# Side-chain replacements in a minibinder against a RelE/ParE family toxin

The target is a type II toxin-antitoxin system RelE/ParE family toxin from Citromicrobium.

Target sequence: MTDLVISEAARADLREIVDYIARDNPERAETFLDELLARITAVAEHPQAYPVRTDWPVPVRAAVHRRYLIVFREQEQRVEIARVLHSARDIPAILRDQ

Starting binder sequence: MSEREALFEVFNKTVMAFAILMGSPHRERLRRAFLIFLRVEDDVPVREAIREFLDVLREVRAEGGLTPEQERQVDELIRELEEALRQ

Backbone model:
């Protein structure tokens, strides 16, 4: 069975997203978190359904939920969620600076 | 192990519990506890979240309806969270 880990950077990303939405709509922040977590667990069940991005500077995969990208890597029976980022951001630049 | 590393490990255990129990009628309790872990900077609110997760996990375990693998996963999480409260 594949292990799932949410990295510390991705935890901070999730906190920022939830806090941002909750400023105007606390109930939506909670349901959006449910949606993100459901997508994350689906990713962990079938990580090969999301090909490695060849257009990015690091070998990571991505799943889309609404306007966010769940950036992750898979190796040796483990899926690590590396970041959760709004799609309007400069994703390659963010990944390169890590 | 530092408190931050312990928090991070408990956080990831709560992610797993949430994933296993996504369709549970106790989802709101799990979400509230998860939000505490998501936002916490020290261990005080963490203990309350652990207690809430344990209550839900124990109720779900007692209700039945889990696969044998889910039972093992929930039992392991219960044991780990009980140990976390003893620290």
């Amino acid at each position: 069975m594949t292990d799932l880990v949410i990295s510390e950077a991705a935890r901070a990303d999730l906190r920022e997203i939830v806090d941002y939405i909750a400023r105007d709509n606390p109930e939506r922040a909670e349901t959006f978190l449910d949606e993100l977590l459901a997508r994350i667990t689906a990713v962990a069940e079938h990580p090969q359904a999301y090909p490695v991005r060849t257009d990015w500077p690091v070998p990571v995969r991505a799943a889309v939920h609404r306007r966010y990208l769940i950036v992750f890597r898979e190796q040796e029976q483990r899926v690590e969620i590396a970041r959760v980022l709004h799609s309007a951001r400069d994703i390659p630049a963010i990944l390169r600076d890590q | 192990m530092s408190e931050r590393e312990a928090l991070f490990e408990v956080f990831n255990k709560t992610v797993m519990a949430f994933a296993i129990l996504m369709g549970s009628p106790h989802r709101e309790r799990l979400r509230r506890a998860f939000l505490i872990f998501l936002r916490v900077e020290d261990d005080v609110p963490v203990r309350e979240a652990i207690r809430e997760f344990l209550d839900v996990l124990r109720e779900v375990r007692a209700e039945g309806g889990l696969t044998p693998e889910q039972e093992r996963q929930v039992d392991e999480l219960i044991r780990e969270l009980e140990e976390a409260l003893r620290q």

Every structure and binding outcome here comes from computational prediction, not measurement.

## 1. L38Q+R39H

Here L38Q+R39H sharply lowers predicted binding. In the starting binder, L38 in helix 2 rests against the target's R11, L14, R15 and V18, and binder R39 forms a salt bridge with target D19. The variant cannot be placed reliably on the target. Glutamine brings a polar group to a largely hydrophobic contact and histidine is usually uncharged, so either could be responsible. The starting design remains the current lead.

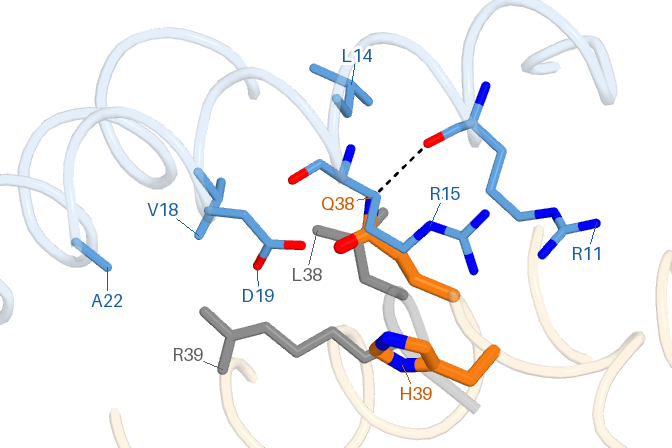
L38Q+R39H near target R11, L14, R15, V18 and D19, with old side chains in gray, new ones in orange and target residues in blue. Only one of the repeated predictions is pictured each time, with dashes for its possible hydrogen bonds; the discussion ignores those that don't recur across predictions.

## 2. F8Y

Note on F8Y: predicted binding stays about the same. Binder F8, in helix 1, lies against the target's I6, S7 and E8. Tyrosine keeps the S7 and E8 contacts and exchanges packing against I6 for a hydrogen bond to its backbone. The exchange appears to be roughly even, and the current lead retains F8.

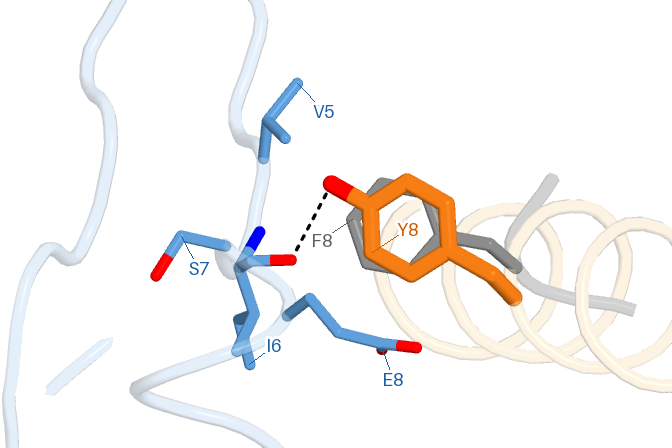
F8Y beside target V5, I6, S7 and E8.

## 3. L38R

If we introduce L38R, the prediction is much looser binding. No dependable bound arrangement emerges. Arginine probably costs the binder its hydrophobic fit against target L14 and V18 while bringing positive charge close to target R11 and R15. This also makes position 38 a plausible source of the loss in trial 1. Leucine stays.

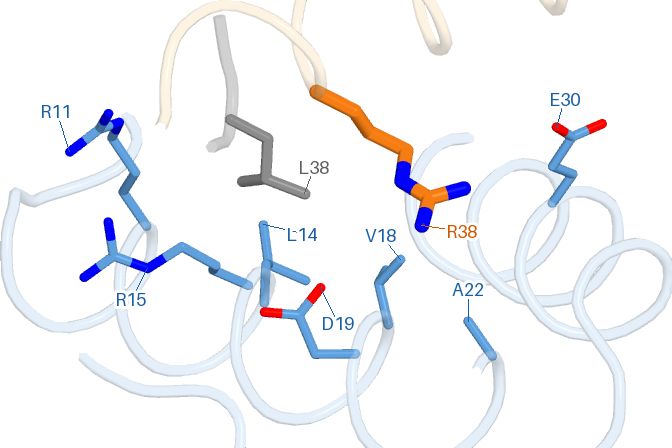
L38R laid onto the earlier design's pose, among target R11, L14, R15 and V18.

## 4. V40A+E69R

Under the V40A+E69R variant, the modeled interaction with the target is favored. Binder position 40, in the loop after helix 2, makes a backbone hydrogen bond to target R11 as either valine or alanine. Position 69, in helix 4, only grazes target M1 before and after the charge reversal. These contacts do not explain the gain, and neither replacement is tested alone. Both enter the current lead.

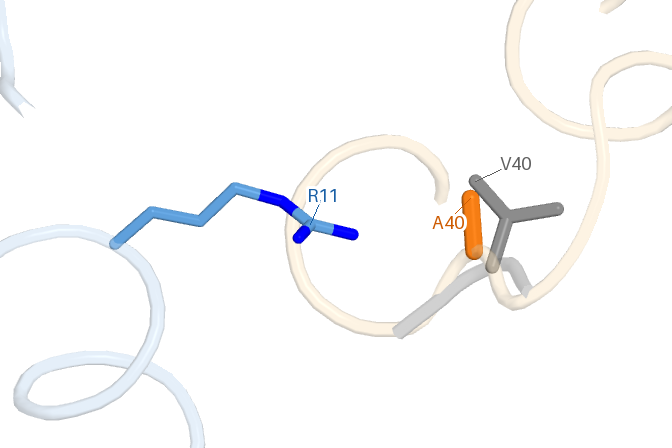
V40A next to target R11.

## 5. N12V+R31K

The modeled complex suggests that N12V+R31K greatly loosens binding relative to the current lead. Binder N12, in helix 1, touches target V5 and hydrogen-bonds to the backbone of target I6. Valine has no side-chain amide for such a bond and makes no lasting contact. In helix 2, binder R31 forms salt bridges with target E30 and D34, whereas lysine keeps only the link to E30.

The binder also shifts, and its V15, F18 and A19 lose their respective contacts with target I6, L37 and T41. Either replacement could start this rearrangement, and neither is kept.

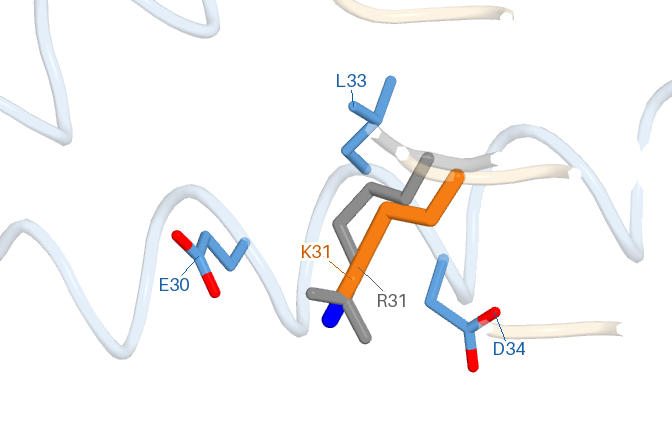
R31K beside target E30, L33 and D34.

## 6. L35F

Variant L35F is predicted to be an improved binder. In the current lead, L35 in helix 2 reaches only target L33. Phenylalanine keeps that contact and extends to target V18, A29 and E30, suggesting that the larger ring fills hydrophobic space that leucine leaves open.

Binder R39 also gains contacts with target R15 and V18. The improvement comes even though binder R31 loses its salt bridges and binder F37 its backbone hydrogen bond to target R11. F35 is carried forward.

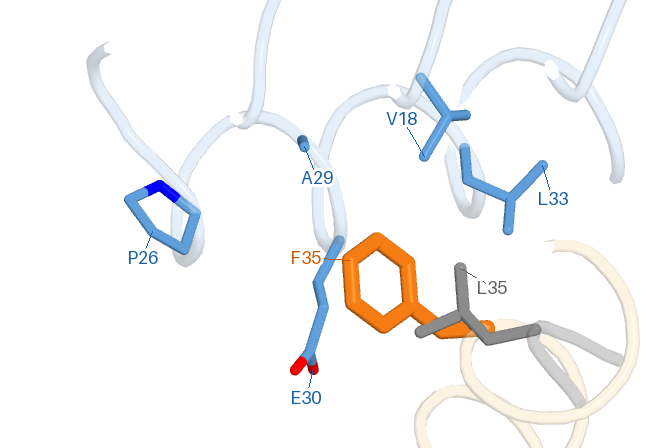
L35F among target V18, P26, A29, E30 and L33.

## 7. F8D

Here F8D raises predicted binding. The binder gives up an aromatic contact with target S7 and E8, and the aspartate forms a salt bridge with target R11. Elsewhere, binder R31 recovers its salt bridge with target D34. Pairing with the arginine seems to be worth more here than laying a ring against polar residues. D8 joins the current lead.

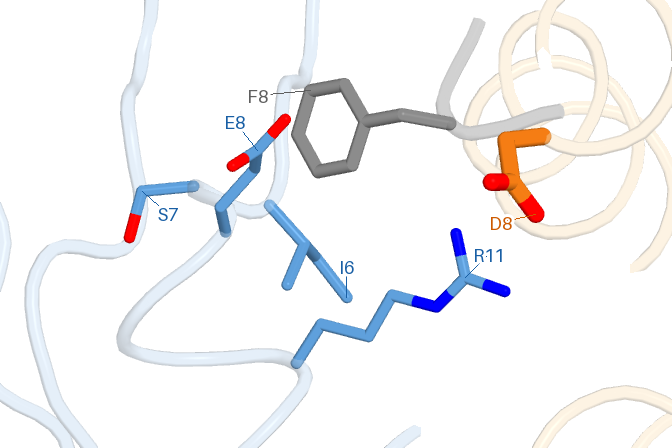
F8D near target I6, S7, E8 and R11.

## 8. F11W+N12F

Note on F11W+N12F: predicted binding falls steeply. Binder F11, in helix 1, sits against target I6 and R11, while neighboring N12 bonds to the backbone of the target strand at I6. With both enlarged, the prediction no longer settles on a credible complex. Crowding and loss of the asparagine's hydrogen bond are plausible causes that this trial cannot separate. The current lead is unchanged.

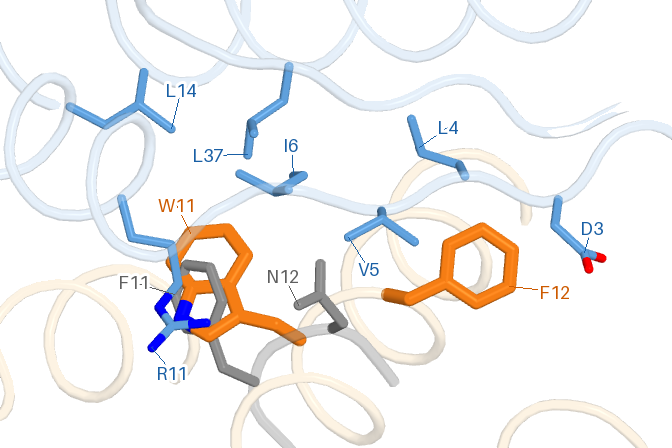
F11W+N12F facing target L4, V5, I6, R11 and L14.

## 9. A19R+H26Y+L38M

If we introduce A19R+H26Y+L38M, we see tighter predicted binding. Binder A19, in helix 1, touches target M1 and T41. Arginine keeps these contacts, reaches target L4, hydrogen-bonds to the backbone of target T2 and forms a salt bridge with target E45. Binder position 26, in helix 2, has no persistent target contact as histidine or tyrosine, and M38 meets the same target residues as L38: L14, R15, V18 and L33.

Binder R4 also gains a salt bridge with target E8, while some packing against target L4 and L33 is lost elsewhere. The arginine at 19 offers the most visible explanation, but its contribution is not isolated. All three replacements pass into the current lead.

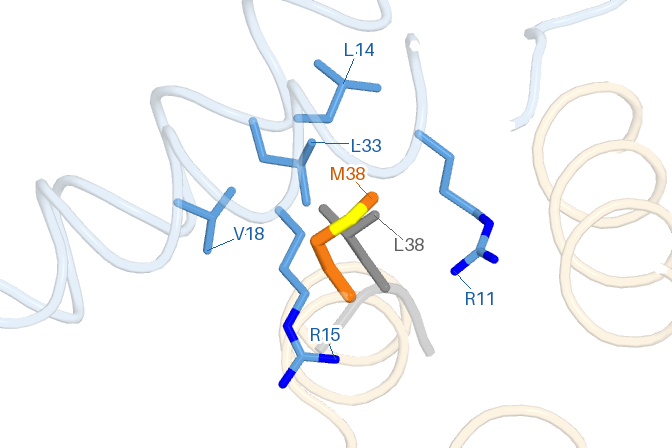
L38M against target L14, R15, V18 and L33.

## 10. D8E+N12Q+M38L

Under the D8E+N12Q+M38L variant, the predicted interaction is disfavored. Glutamate at binder position 8 preserves the salt bridge with target R11. Q12 keeps the hydrogen bond to the backbone of target I6 but no longer packs against that residue, and L38 meets the same partners as M38. Binder F11 loses target L14, while binder E41 gains a salt bridge with target R15. These modest differences identify no single cause, and the variant is set aside.

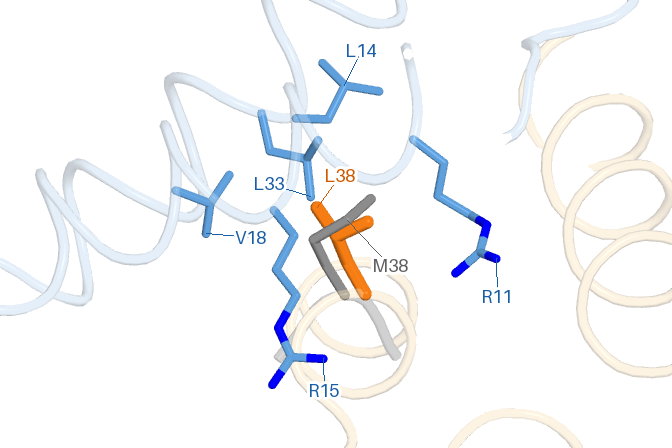
M38L against target L14, R15, V18 and L33.

## 11. F11Q

The modeled complex suggests that F11Q loosens binding considerably. In the current lead, the ring of binder F11 spans target I6, R11 and L14, whereas glutamine merely brushes R11. Binder R4 also loses its salt bridge with target E8 and moves near the like-charged target R15. This single replacement points to a need for nonpolar packing between the target's strand and helix. F11 is retained.

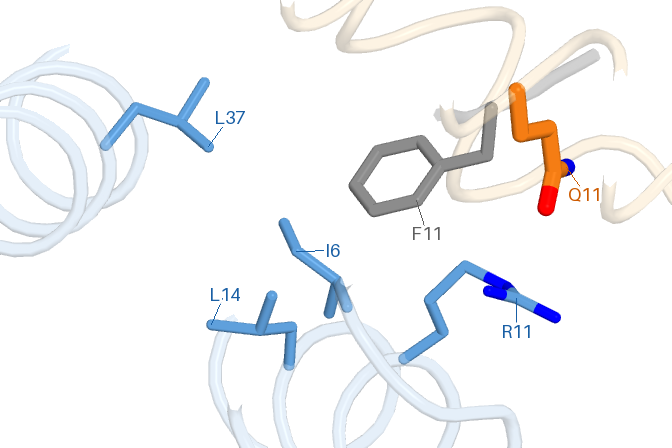
F11Q near target I6, R11, L14 and L37.

## 12. A40K

Variant A40K is predicted to be a severely compromised binder. The backbone of binder A40 now hydrogen-bonds to target R15, and lysine preserves that bond. Elsewhere, binder F11, F18 and F35 lose their respective contacts with target L14, A38 and A22, while F34 and F35 gain target L33. Added positive charge near target R15 may be unfavorable, but the local contacts do not explain so large a drop. Alanine stays.

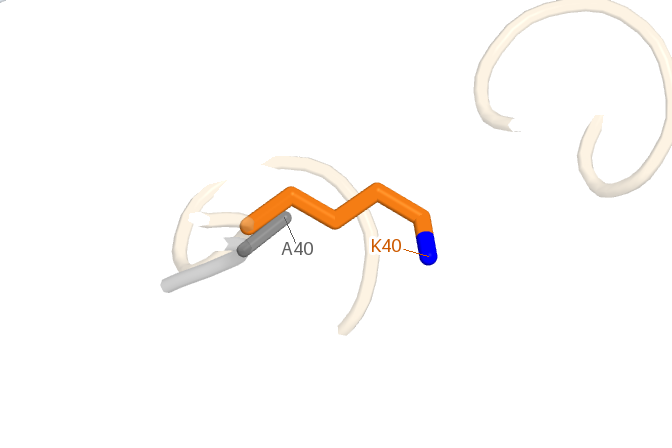
A40K, with no target residue close enough to be drawn.

## 13. V15H

Here V15H strongly lowers predicted binding. Binder V15, in helix 1, makes a hydrophobic contact with target I6. Histidine instead lies against target L4 and hydrogen-bonds to its backbone, and binder R4 loses its salt bridge with target E8. The larger, more polar ring probably disturbs how helix 1 sits along the strand, and the new hydrogen bond does not compensate. The current lead keeps V15.

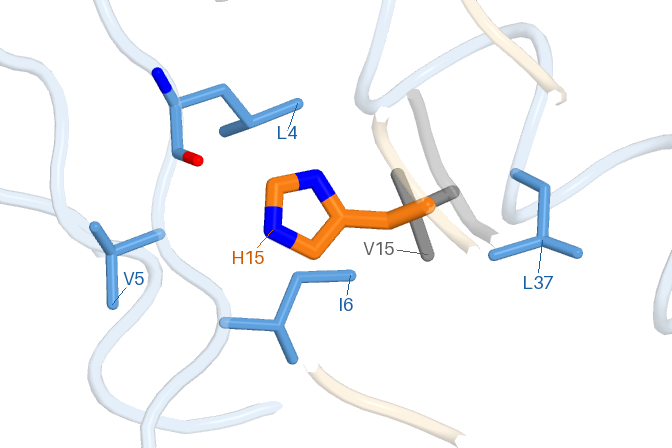
V15H beside target L4, V5, I6 and L37.

## 14. D8F

Note on D8F: predicted binding goes down. The restored phenylalanine lies against target S7 and E8 but gives up the salt bridge with target R11, and binder F11 loses target L14. Aspartate is preferred even though it sits close to the like-charged target E8. This reversal agrees with trial 7 and supports the value of pairing with R11, so D8 remains.

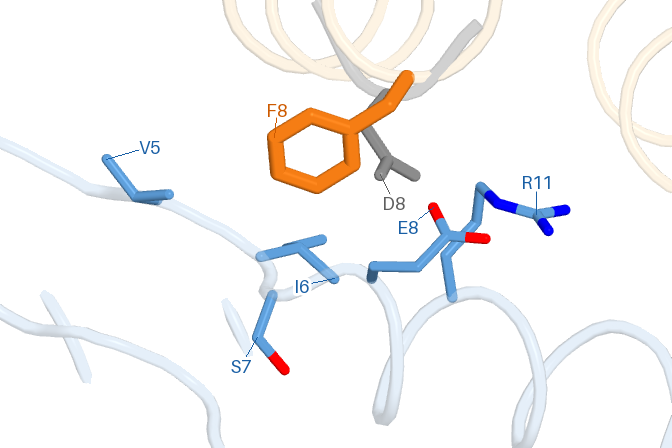
D8F near target I6, S7, E8 and R11.

## 15. A40P

If we introduce A40P, the expected result is far looser binding. Proline keeps the backbone hydrogen bond to target R15 and adds packing against target R15 and D19. However, binder F11, N12 and F18 lose their respective packing against target L14, I6 and A38. The rigid ring may constrain the loop and alter how the binder sits. As with lysine, preserving the local bond is not enough, and A40 is retained.

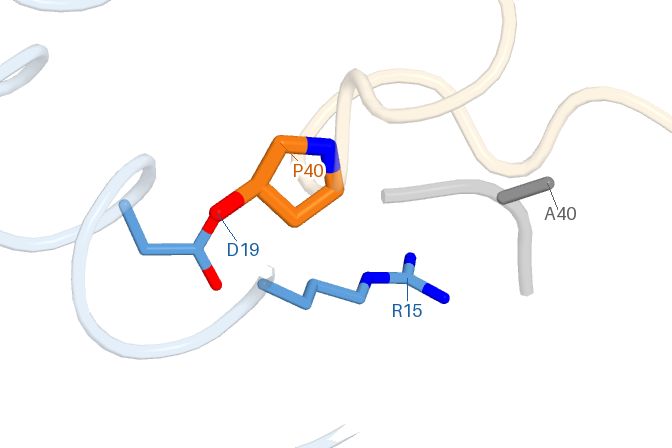
A40P beside target R15 and D19, with the old binder laid onto the new pose.

## 16. F18M+R27Q+R69Y

Under the F18M+R27Q+R69Y variant, the modeled interaction is heavily disfavored. Binder F18, in helix 1, covers target D34, L37 and A38, while methionine reaches only L37. In helix 2, replacing R27 with neutral glutamine removes a salt bridge with target D34, and Y69 loses the marginal contact that binder R69 has with target M1.

Binder R19 and M22 also lose target T41 and A38, respectively. A weaker hold on this target helix is a likely cause, though no replacement can be singled out. None is adopted.

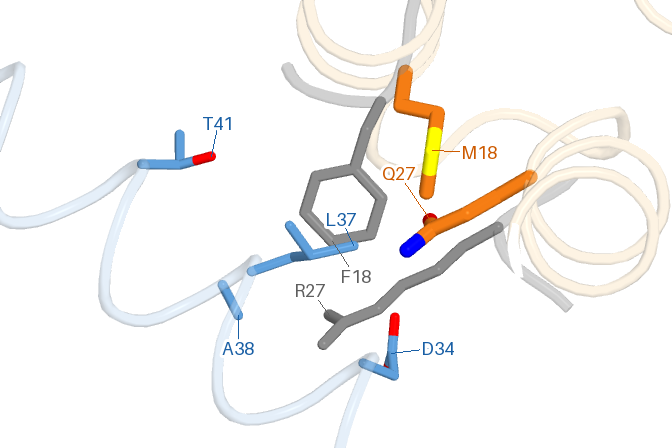
F18M+R27Q facing target D34, L37, A38 and T41.

## 17. D8E

The modeled complex suggests that D8E leaves binding essentially unchanged. The binder's glutamate keeps the salt bridge with target R11 and adds a hydrogen bond to the backbone of target E8, while binder N12 loses its packing against target I6. Either acid appears to serve. The decline in trial 10 therefore more likely reflects N12Q, M38L or the combination of replacements than D8E alone. The current lead keeps D8.

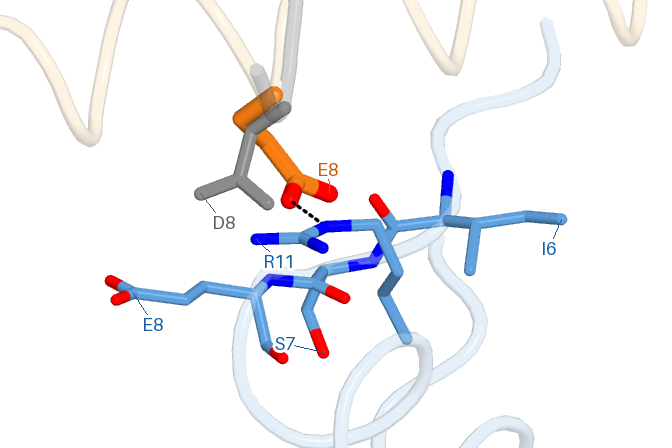
D8E near target I6, S7, E8 and R11.

## Final design

The best design is the one from trial 9, carrying F8D+A19R+H26Y+L35F+L38M+V40A+E69R. It is predicted to bind far better than the starting design, and its interface is modeled with confidence.

Final binder sequence: MSEREALDEVFNKTVMAFRILMGSPYRERLRRAFFIFMRAEDDVPVREAIREFLDVLREVRAEGGLTPRQERQVDELIRELEEALRQ

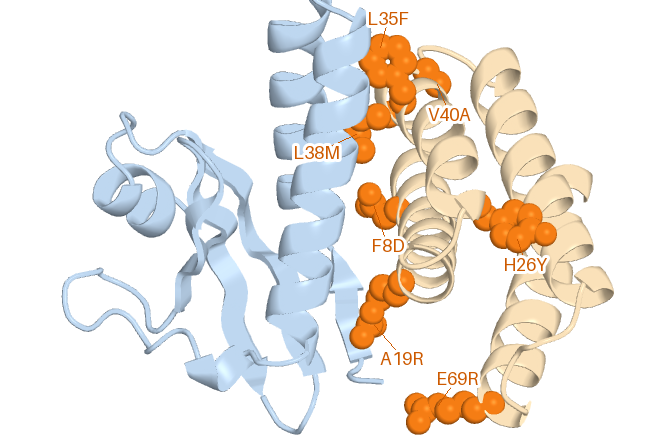
The whole final complex, with the target in pale blue, the binder in pale orange and side chains that differ from the start as orange spheres.

## What the predictions favor

The predictions favor hydrophobic contacts from binder helices 1 and 2, flanked by complementary charges. Single replacements support phenylalanine at binder position 11 against target I6 and L14, a compact nonpolar residue at 15 against target I6, and phenylalanine at 35 around target V18 and A29. Binder position 38 suits leucine or methionine against target L14, V18 and L33, and position 8 suits aspartate or glutamate paired with target R11.

Other preferences rest on modeled contacts and combined replacements, so they are less certain. These are asparagine at binder position 12 for the backbone of target I6, phenylalanine at 18 over target L37, and arginines at 19, 27 and 39 for target E45, D34 and D19, respectively. Binder Y26 and R69 have no demonstrated role of their own.

The predictions argue against polar or charged substitutes at binder positions 11, 15 and 38, and against lysine or proline at 40, where a small residue such as alanine fits. An added hydrogen bond or local contact is not expected to help when it comes at the cost of hydrophobic packing elsewhere in the interface.